Mutations in a 90-residue minibinder against a rifampin ADP-ribosyltransferase

The target is NAD(+)--rifampin ADP-ribosyltransferase from Bradyrhizobium.

Target sequence: MTDEQDPRRKRYYHGGDGGLKVGDYILPPNDTGKDNMVGLNPLHRKDRVYVTKDIAGAMFFASGSLTPTVYEVAPEGLIEDDPDHKIKGVSFACPKARIIGFYNIPDVVIQRNRLMLAAASARRSR

Starting binder sequence: NNEDDRVRATQLQNKLMGLRDEHMDVKLEALLNEDVSDKKVEKVEKKIYKQVAKIAKAIDKIEDGEDDLDFEKLEEDNEDIEDEIEKLKN

Modelled complex:
Amino acid sequence: MTDEQDPRRKRYYHGGDGGLKVGDYILPPNDTGKDNMVGLNPLHRKDRVYVTKDIAGAMFFASGSLTPTVYEVAPEGLIEDDPDHKIKGVSFACPKARIIGFYNIPDVVIQRNRLMLAAASARRSR
Amino acid sequence: NNEDDRVRATQLQNKLMGLRDEHMDVKLEALLNEDVSDKKVEKVEKKIYKQVAKIAKAIDKIEDGEDDLDFEKLEEDNEDIEDEIEKLKN
């Protein structure tokens, strides 16, 4: 029983808009035509899906969406470190990612994250 | 034993993600209250990111069958982060 179930699976998360199901793919903005969730992160590439080991970070990125959702995903294709992240080994870019699970984000966390985005933006403007 | 290692690493990962969430609350307070030190908050955040990467790598090594993991160091680093967060709250 060399079972590849939960303890041996690498875990990646993607924060985005709800409405997708297990088995669906997270695709880059260039393939979907939707960019409102990715636009909250100053991402340079619209030909990539961003995934992270940091579920709180995924919740943060998701909080700008109309229906904030964290997906657990299996990345496909070449996985590379996110060039915009401070520390290597946390956030990654890939061509697409298959949804294998999802989590709802508590409302209080969504509101905290949206307030953080607003507060940070206000301080940078002034 | 490999199963014990997987359980132990997952427990450390879960604990760290809880600490990450606590730190996000501290970070919001620092943003709203400008007399809180942003540098100390940022320093702890970087420690959390490094620890996320370290635990993720440890889990990868367990999946690859390695058994030379330094769990005592990982546990100590989690405890240090927890202590740092508590200091920021005070």

All structures and binding outcomes here are computed predictions, and none has been measured experimentally.

The first variant carries M24Q and L28D in binder helix 1, where M24 rests against target F60, R112 and M116, and L28 against target L115 and M116. Under these mutations, the predicted interface becomes far weaker than that of the starting design, the current lead. The binder can no longer be placed reliably, probably because polar side chains suit this largely hydrophobic patch poorly.

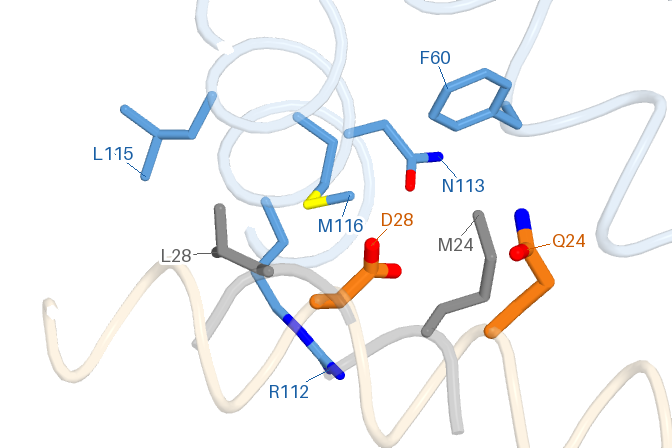
M24Q and L28D near target F60, R112, L115 and M116, with old side chains in gray, new ones in orange and target residues in blue. Throughout, dashed lines are the polar contacts of just the one model drawn; a bond that most other predictions lack is treated as absent in the text.

The next variant combines R6Y, D25S and A53G. In helix 1, R6 touches target P7 and D25 forms a salt bridge with target R112; in helix 2, A53 meets target G89. The predicted affinity trails that of the current lead by a wide margin, and the binding geometry is uncertain. Removing a charge pair or adding a helix-destabilizing glycine could each contribute.

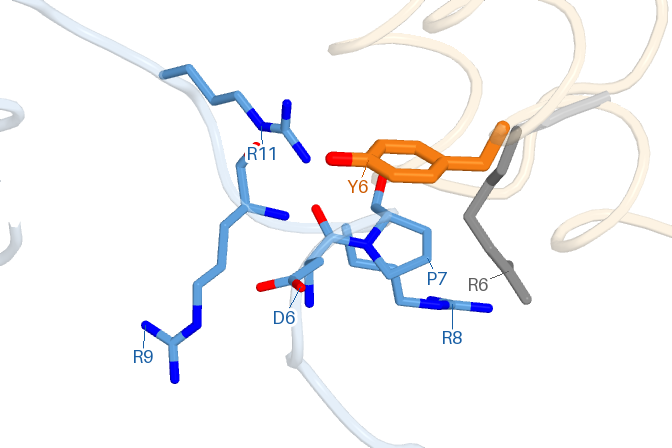
R6Y near target D6, P7, R8 and R9, with the variant laid onto the earlier design's pose.

L31N replaces a helix 1 leucine that lies against target M116. The substitution sharply reduces predicted affinity, leaving no dependable model of the complex. Asparagine is shorter, polar and less favorable in a helix, so the result suggests that the nonpolar contact here matters.

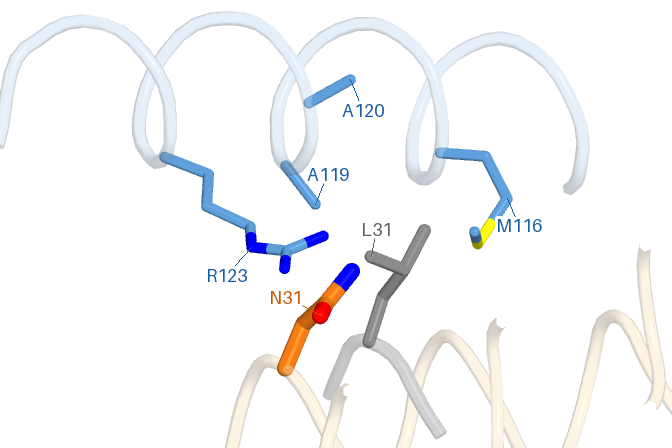
L31N near target M116, A119, A120 and R123.

L32R and E42K alter a helix 1 leucine that grazes target A119 and a helix 2 glutamate without a persistent target contact. Following these mutations, the binder is predicted to bind much more weakly. Neither new residue engages the target steadily, while binder D21 loses its backbone hydrogen bond to target R112 and binder A53 leaves target G89. Added positive charge may be unfavorable near this basic surface.

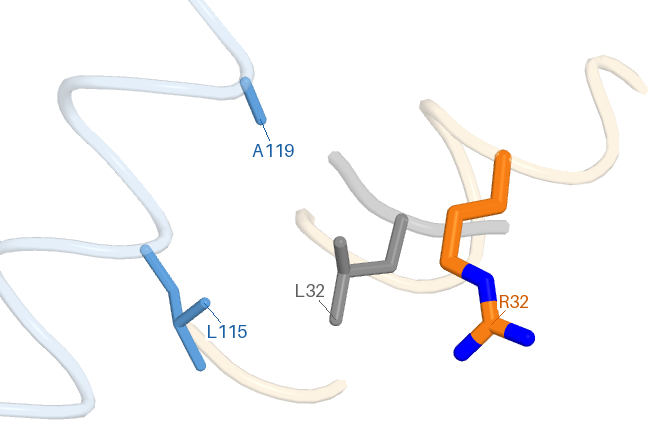
L32R near target L115 and A119.

K27M, K46F and Y49S come next. K27 in helix 1 contacts target M116; in helix 2, K46 brushes target I87 and Y49 covers target H85 and I87. The modelled interface becomes weaker. M27 keeps its contact, and F46 and S49 both meet target I87, but position 49 no longer reaches target H85 and binder A53 loses target G89. Removal of the tyrosine ring is a plausible cause, though it is not isolated.

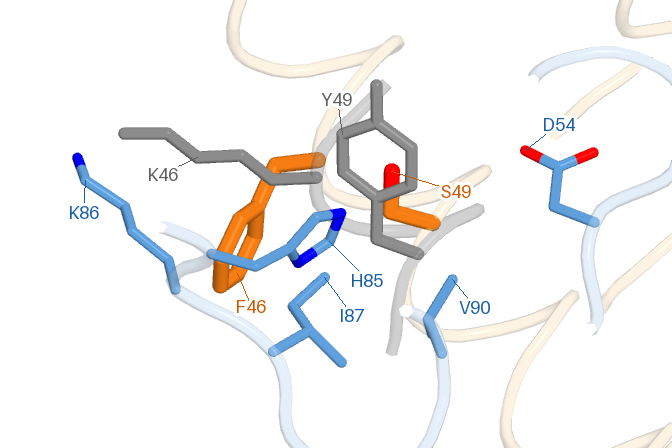
Y49S and K46F near target H85, K86, I87 and V90.

A53S adds a hydroxyl to the alanine facing target G89. Its predicted affinity trails that of the current lead. S53 only skims target K88, G89 and V90, and binder L31 shifts from target M116 to A120. A small nonpolar side chain appears to sit better against this loop.

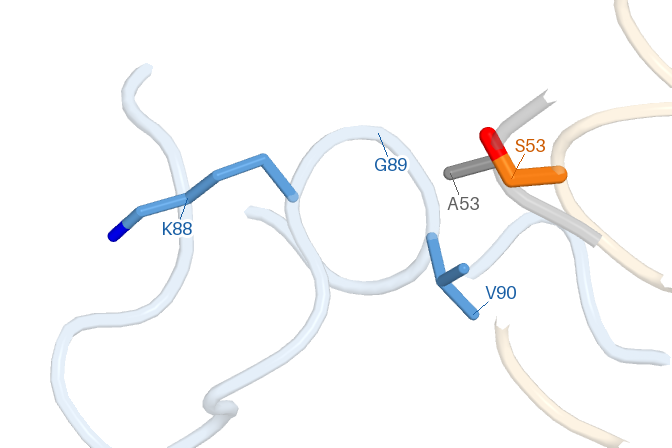
A53S near target K88, G89 and V90.

L32F and A53F put aromatic rings where the binder lightly touches target A119 and rests on target G89. The pair greatly reduces predicted affinity, and no reliable binding mode emerges. Phenylalanine may be too large for the close approach at position 53, although L32F could also contribute.

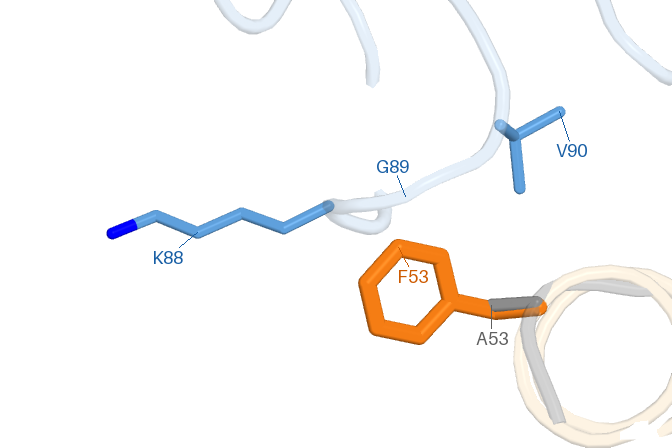
A53F near target K88, G89 and V90, with the variant laid onto the earlier design's pose.

Another variant combines E22R in helix 1 with V52I and I59Y in helix 2. V52 contacts target K53 and V90, whereas E22 and I59 have no steady target partner. Following these mutations, the binder is predicted to bind more strongly, and all three carry forward in the current lead. I52 lies against target K53 and D54, while R22 and Y59 make no lasting contact. Binder L31 gains target R123, and binder D60 loses target K10. The larger isoleucine may fit better, but the gain cannot be assigned to one mutation.

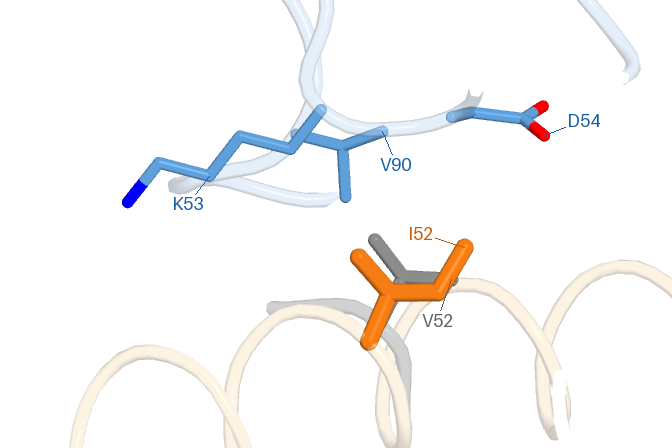
V52I near target K53, D54 and V90.

L31W and Y49A change residues that, in the current lead, contact target M116, A119 and R123, and target H85, I87 and V90, respectively. The predicted interface becomes far weaker. W31 adds target A120 and binder I52 gains target V90, but A49 retains only target I87. As with Y49S, the missing ring may be costly, though the bulky tryptophan could share responsibility.

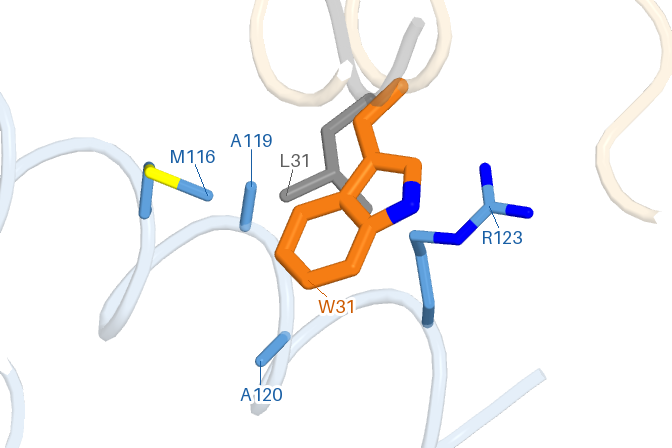
L31W near target M116, A119, A120 and R123.

K50V and I52H alter helix 2, where K50 touches target I87 and I52 touches target K53 and D54. The predicted affinity falls far below that of the current lead. V50 keeps its contact, while H52 trades target K53 for V90. Binder E42 loses the salt bridge it makes with target K86 in the lead, and binder A53 loses target G89, suggesting that helix 2 sits less well against the loop.

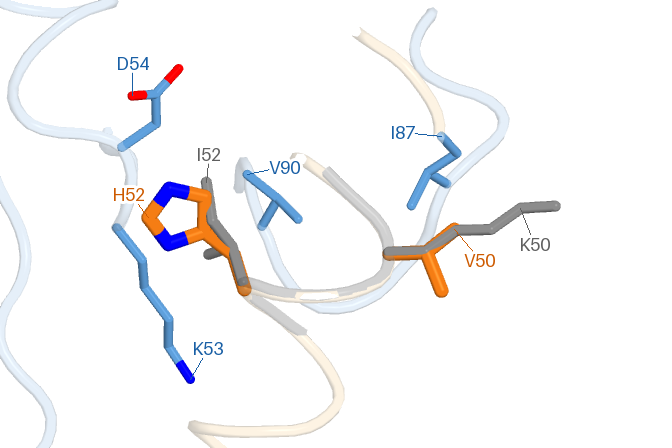
I52H and K50V near target K53, D54, I87 and V90.

R6S, D21T and M24R all fall in helix 1. R6 grazes target P7, D21 forms a salt bridge and a backbone hydrogen bond with target R112, and M24 contacts target F60, R112 and M116. The substitutions strongly reduce predicted affinity. S6 has no steady partner, T21 hardly reaches target R112, and R24 keeps only target F60 and M116. Removing an acid and adding a base beside that arginine probably makes the local charge unfavorable.

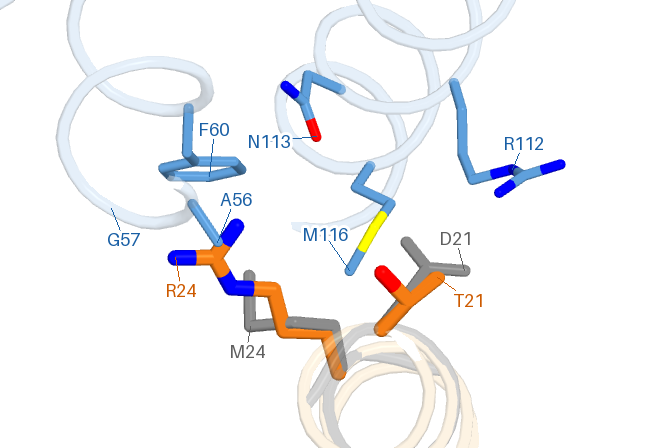
M24R and D21T near target F60, R112 and M116, with the old binder laid onto the new pose.

R20K and D38E each preserve charge. R20 in helix 1 pairs with target D54 and touches target A56, while D38 in helix 2 pairs with target R123. The binder is predicted to bind about as strongly as before, and the current lead is retained. Both salt bridges survive, suggesting that charge matters more here than exact shape.

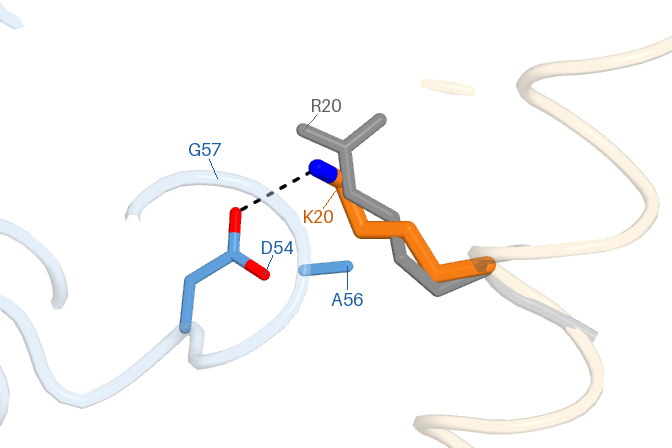
R20K near target D54, A56 and G57.

K27R, L28F and Y49R replace residues that contact, in turn, target M116; target R112, L115 and M116; and target H85, I87 and V90. The modelled interface becomes far weaker, with no trustworthy placement of the binder. Crowding at position 28 and loss of the aromatic ring at 49 are both possible reasons.

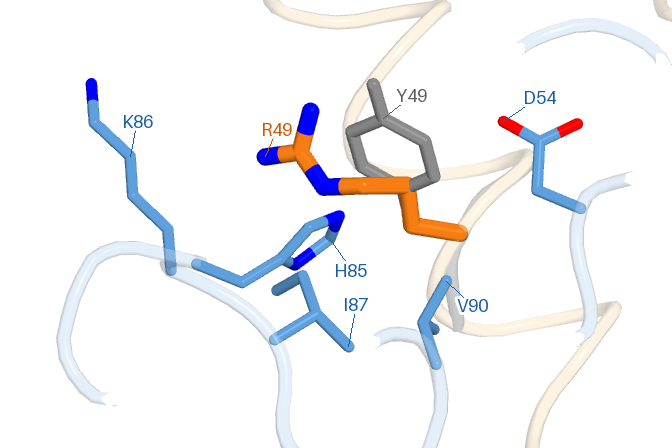
Y49R near target H85, K86, I87 and V90, with the variant laid onto the earlier design's pose.

V36I enlarges a residue in the loop between binder helices 1 and 2 that has no steady target contact. The predicted affinity exceeds that of the current lead, so the mutation carries forward. I36 also stays clear of the target, and binder L31 loses target R123. These contacts do not explain the gain.

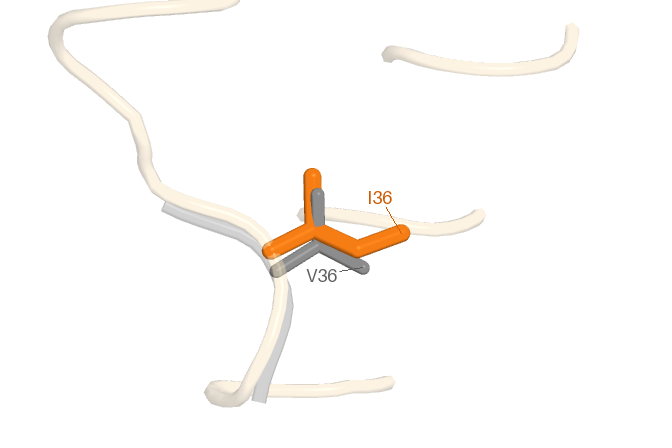
V36I, with no target residue close enough to be drawn.

E42K and A56D alter helix 2, where E42 now pairs with target K86 and A56 touches target K53. Together they are about neutral for predicted affinity and are not kept. K42 loses its partner, but D56 forms salt bridges with target K10 and K53. Binder E3 also pairs with target R8, and binder I52 gains target V90. The gains may offset the lost charge pair.

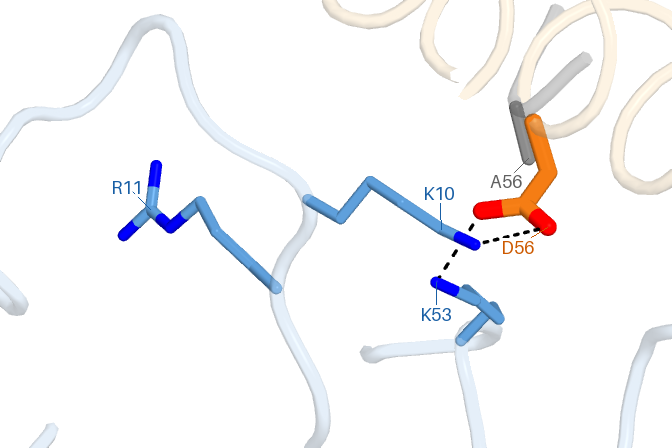
A56D near target K10, R11 and K53.

Q13E and M17V lie in helix 1, where Q13 has no steady target contact and M17 rests on target I55. Following these mutations, the binder is predicted to bind more strongly, and both are kept. V17 preserves the contact, and E13 lightly touches target R8. An acid near this arginine or a more compact fit at position 17 could help, but the effects are not separated.

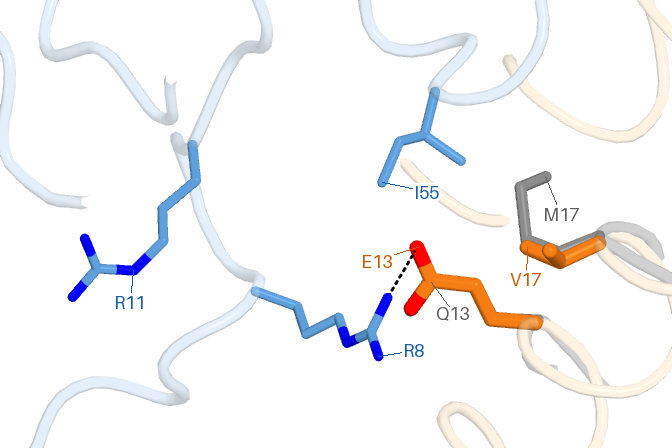
Q13E and M17V near target R8, R11 and I55.

The best design overall carries Q13E, M17V, E22R, V36I, V52I and I59Y. Its interface is modelled with confidence, and its predicted binding is far stronger than that of the starting design.

Final binder sequence: NNEDDRVRATQLENKLVGLRDRHMDVKLEALLNEDISDKKVEKVEKKIYKQIAKIAKAYDKIEDGEDDLDFEKLEEDNEDIEDEIEKLKN

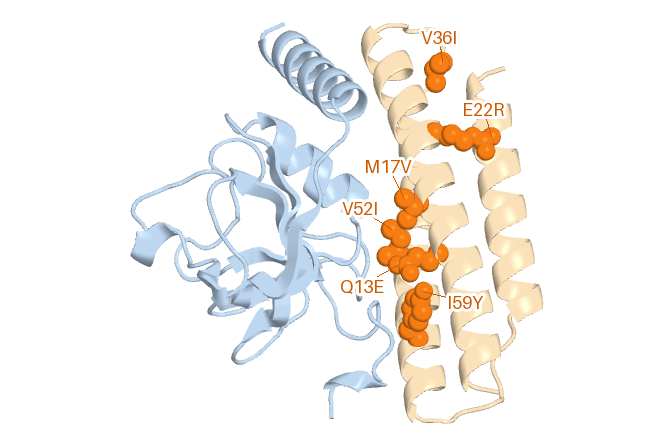
The final complex, with the target in pale blue, the binder in pale orange and side chains that differ from the start as orange spheres.

The predictions favor nonpolar side chains along binder helix 1: M24, L28 and L31 against the patch around target M116, and V17 against target I55. Complementary charges flank them, with acids at binder 21 and 25 for target R112, an acid at 38 for target R123, and arginine or lysine at 20 for target D54. On helix 2, they favor Y49 over target H85, I87 and V90, an aliphatic residue at 52 beside target K53, and alanine at 53 against target G89. Binder E42 pairs with target K86, though its loss is tolerated alongside A56D.

The clearest changes to avoid are asparagine at binder 31 and serine at 53, each tested alone. Evidence from combined mutations also argues against polar residues at 24 and 28, bulky rings at 28, 31, 32 and 53, and removal of Y49 or the acids facing target R112. Isoleucine is favored at binder 36, even without a direct target contact.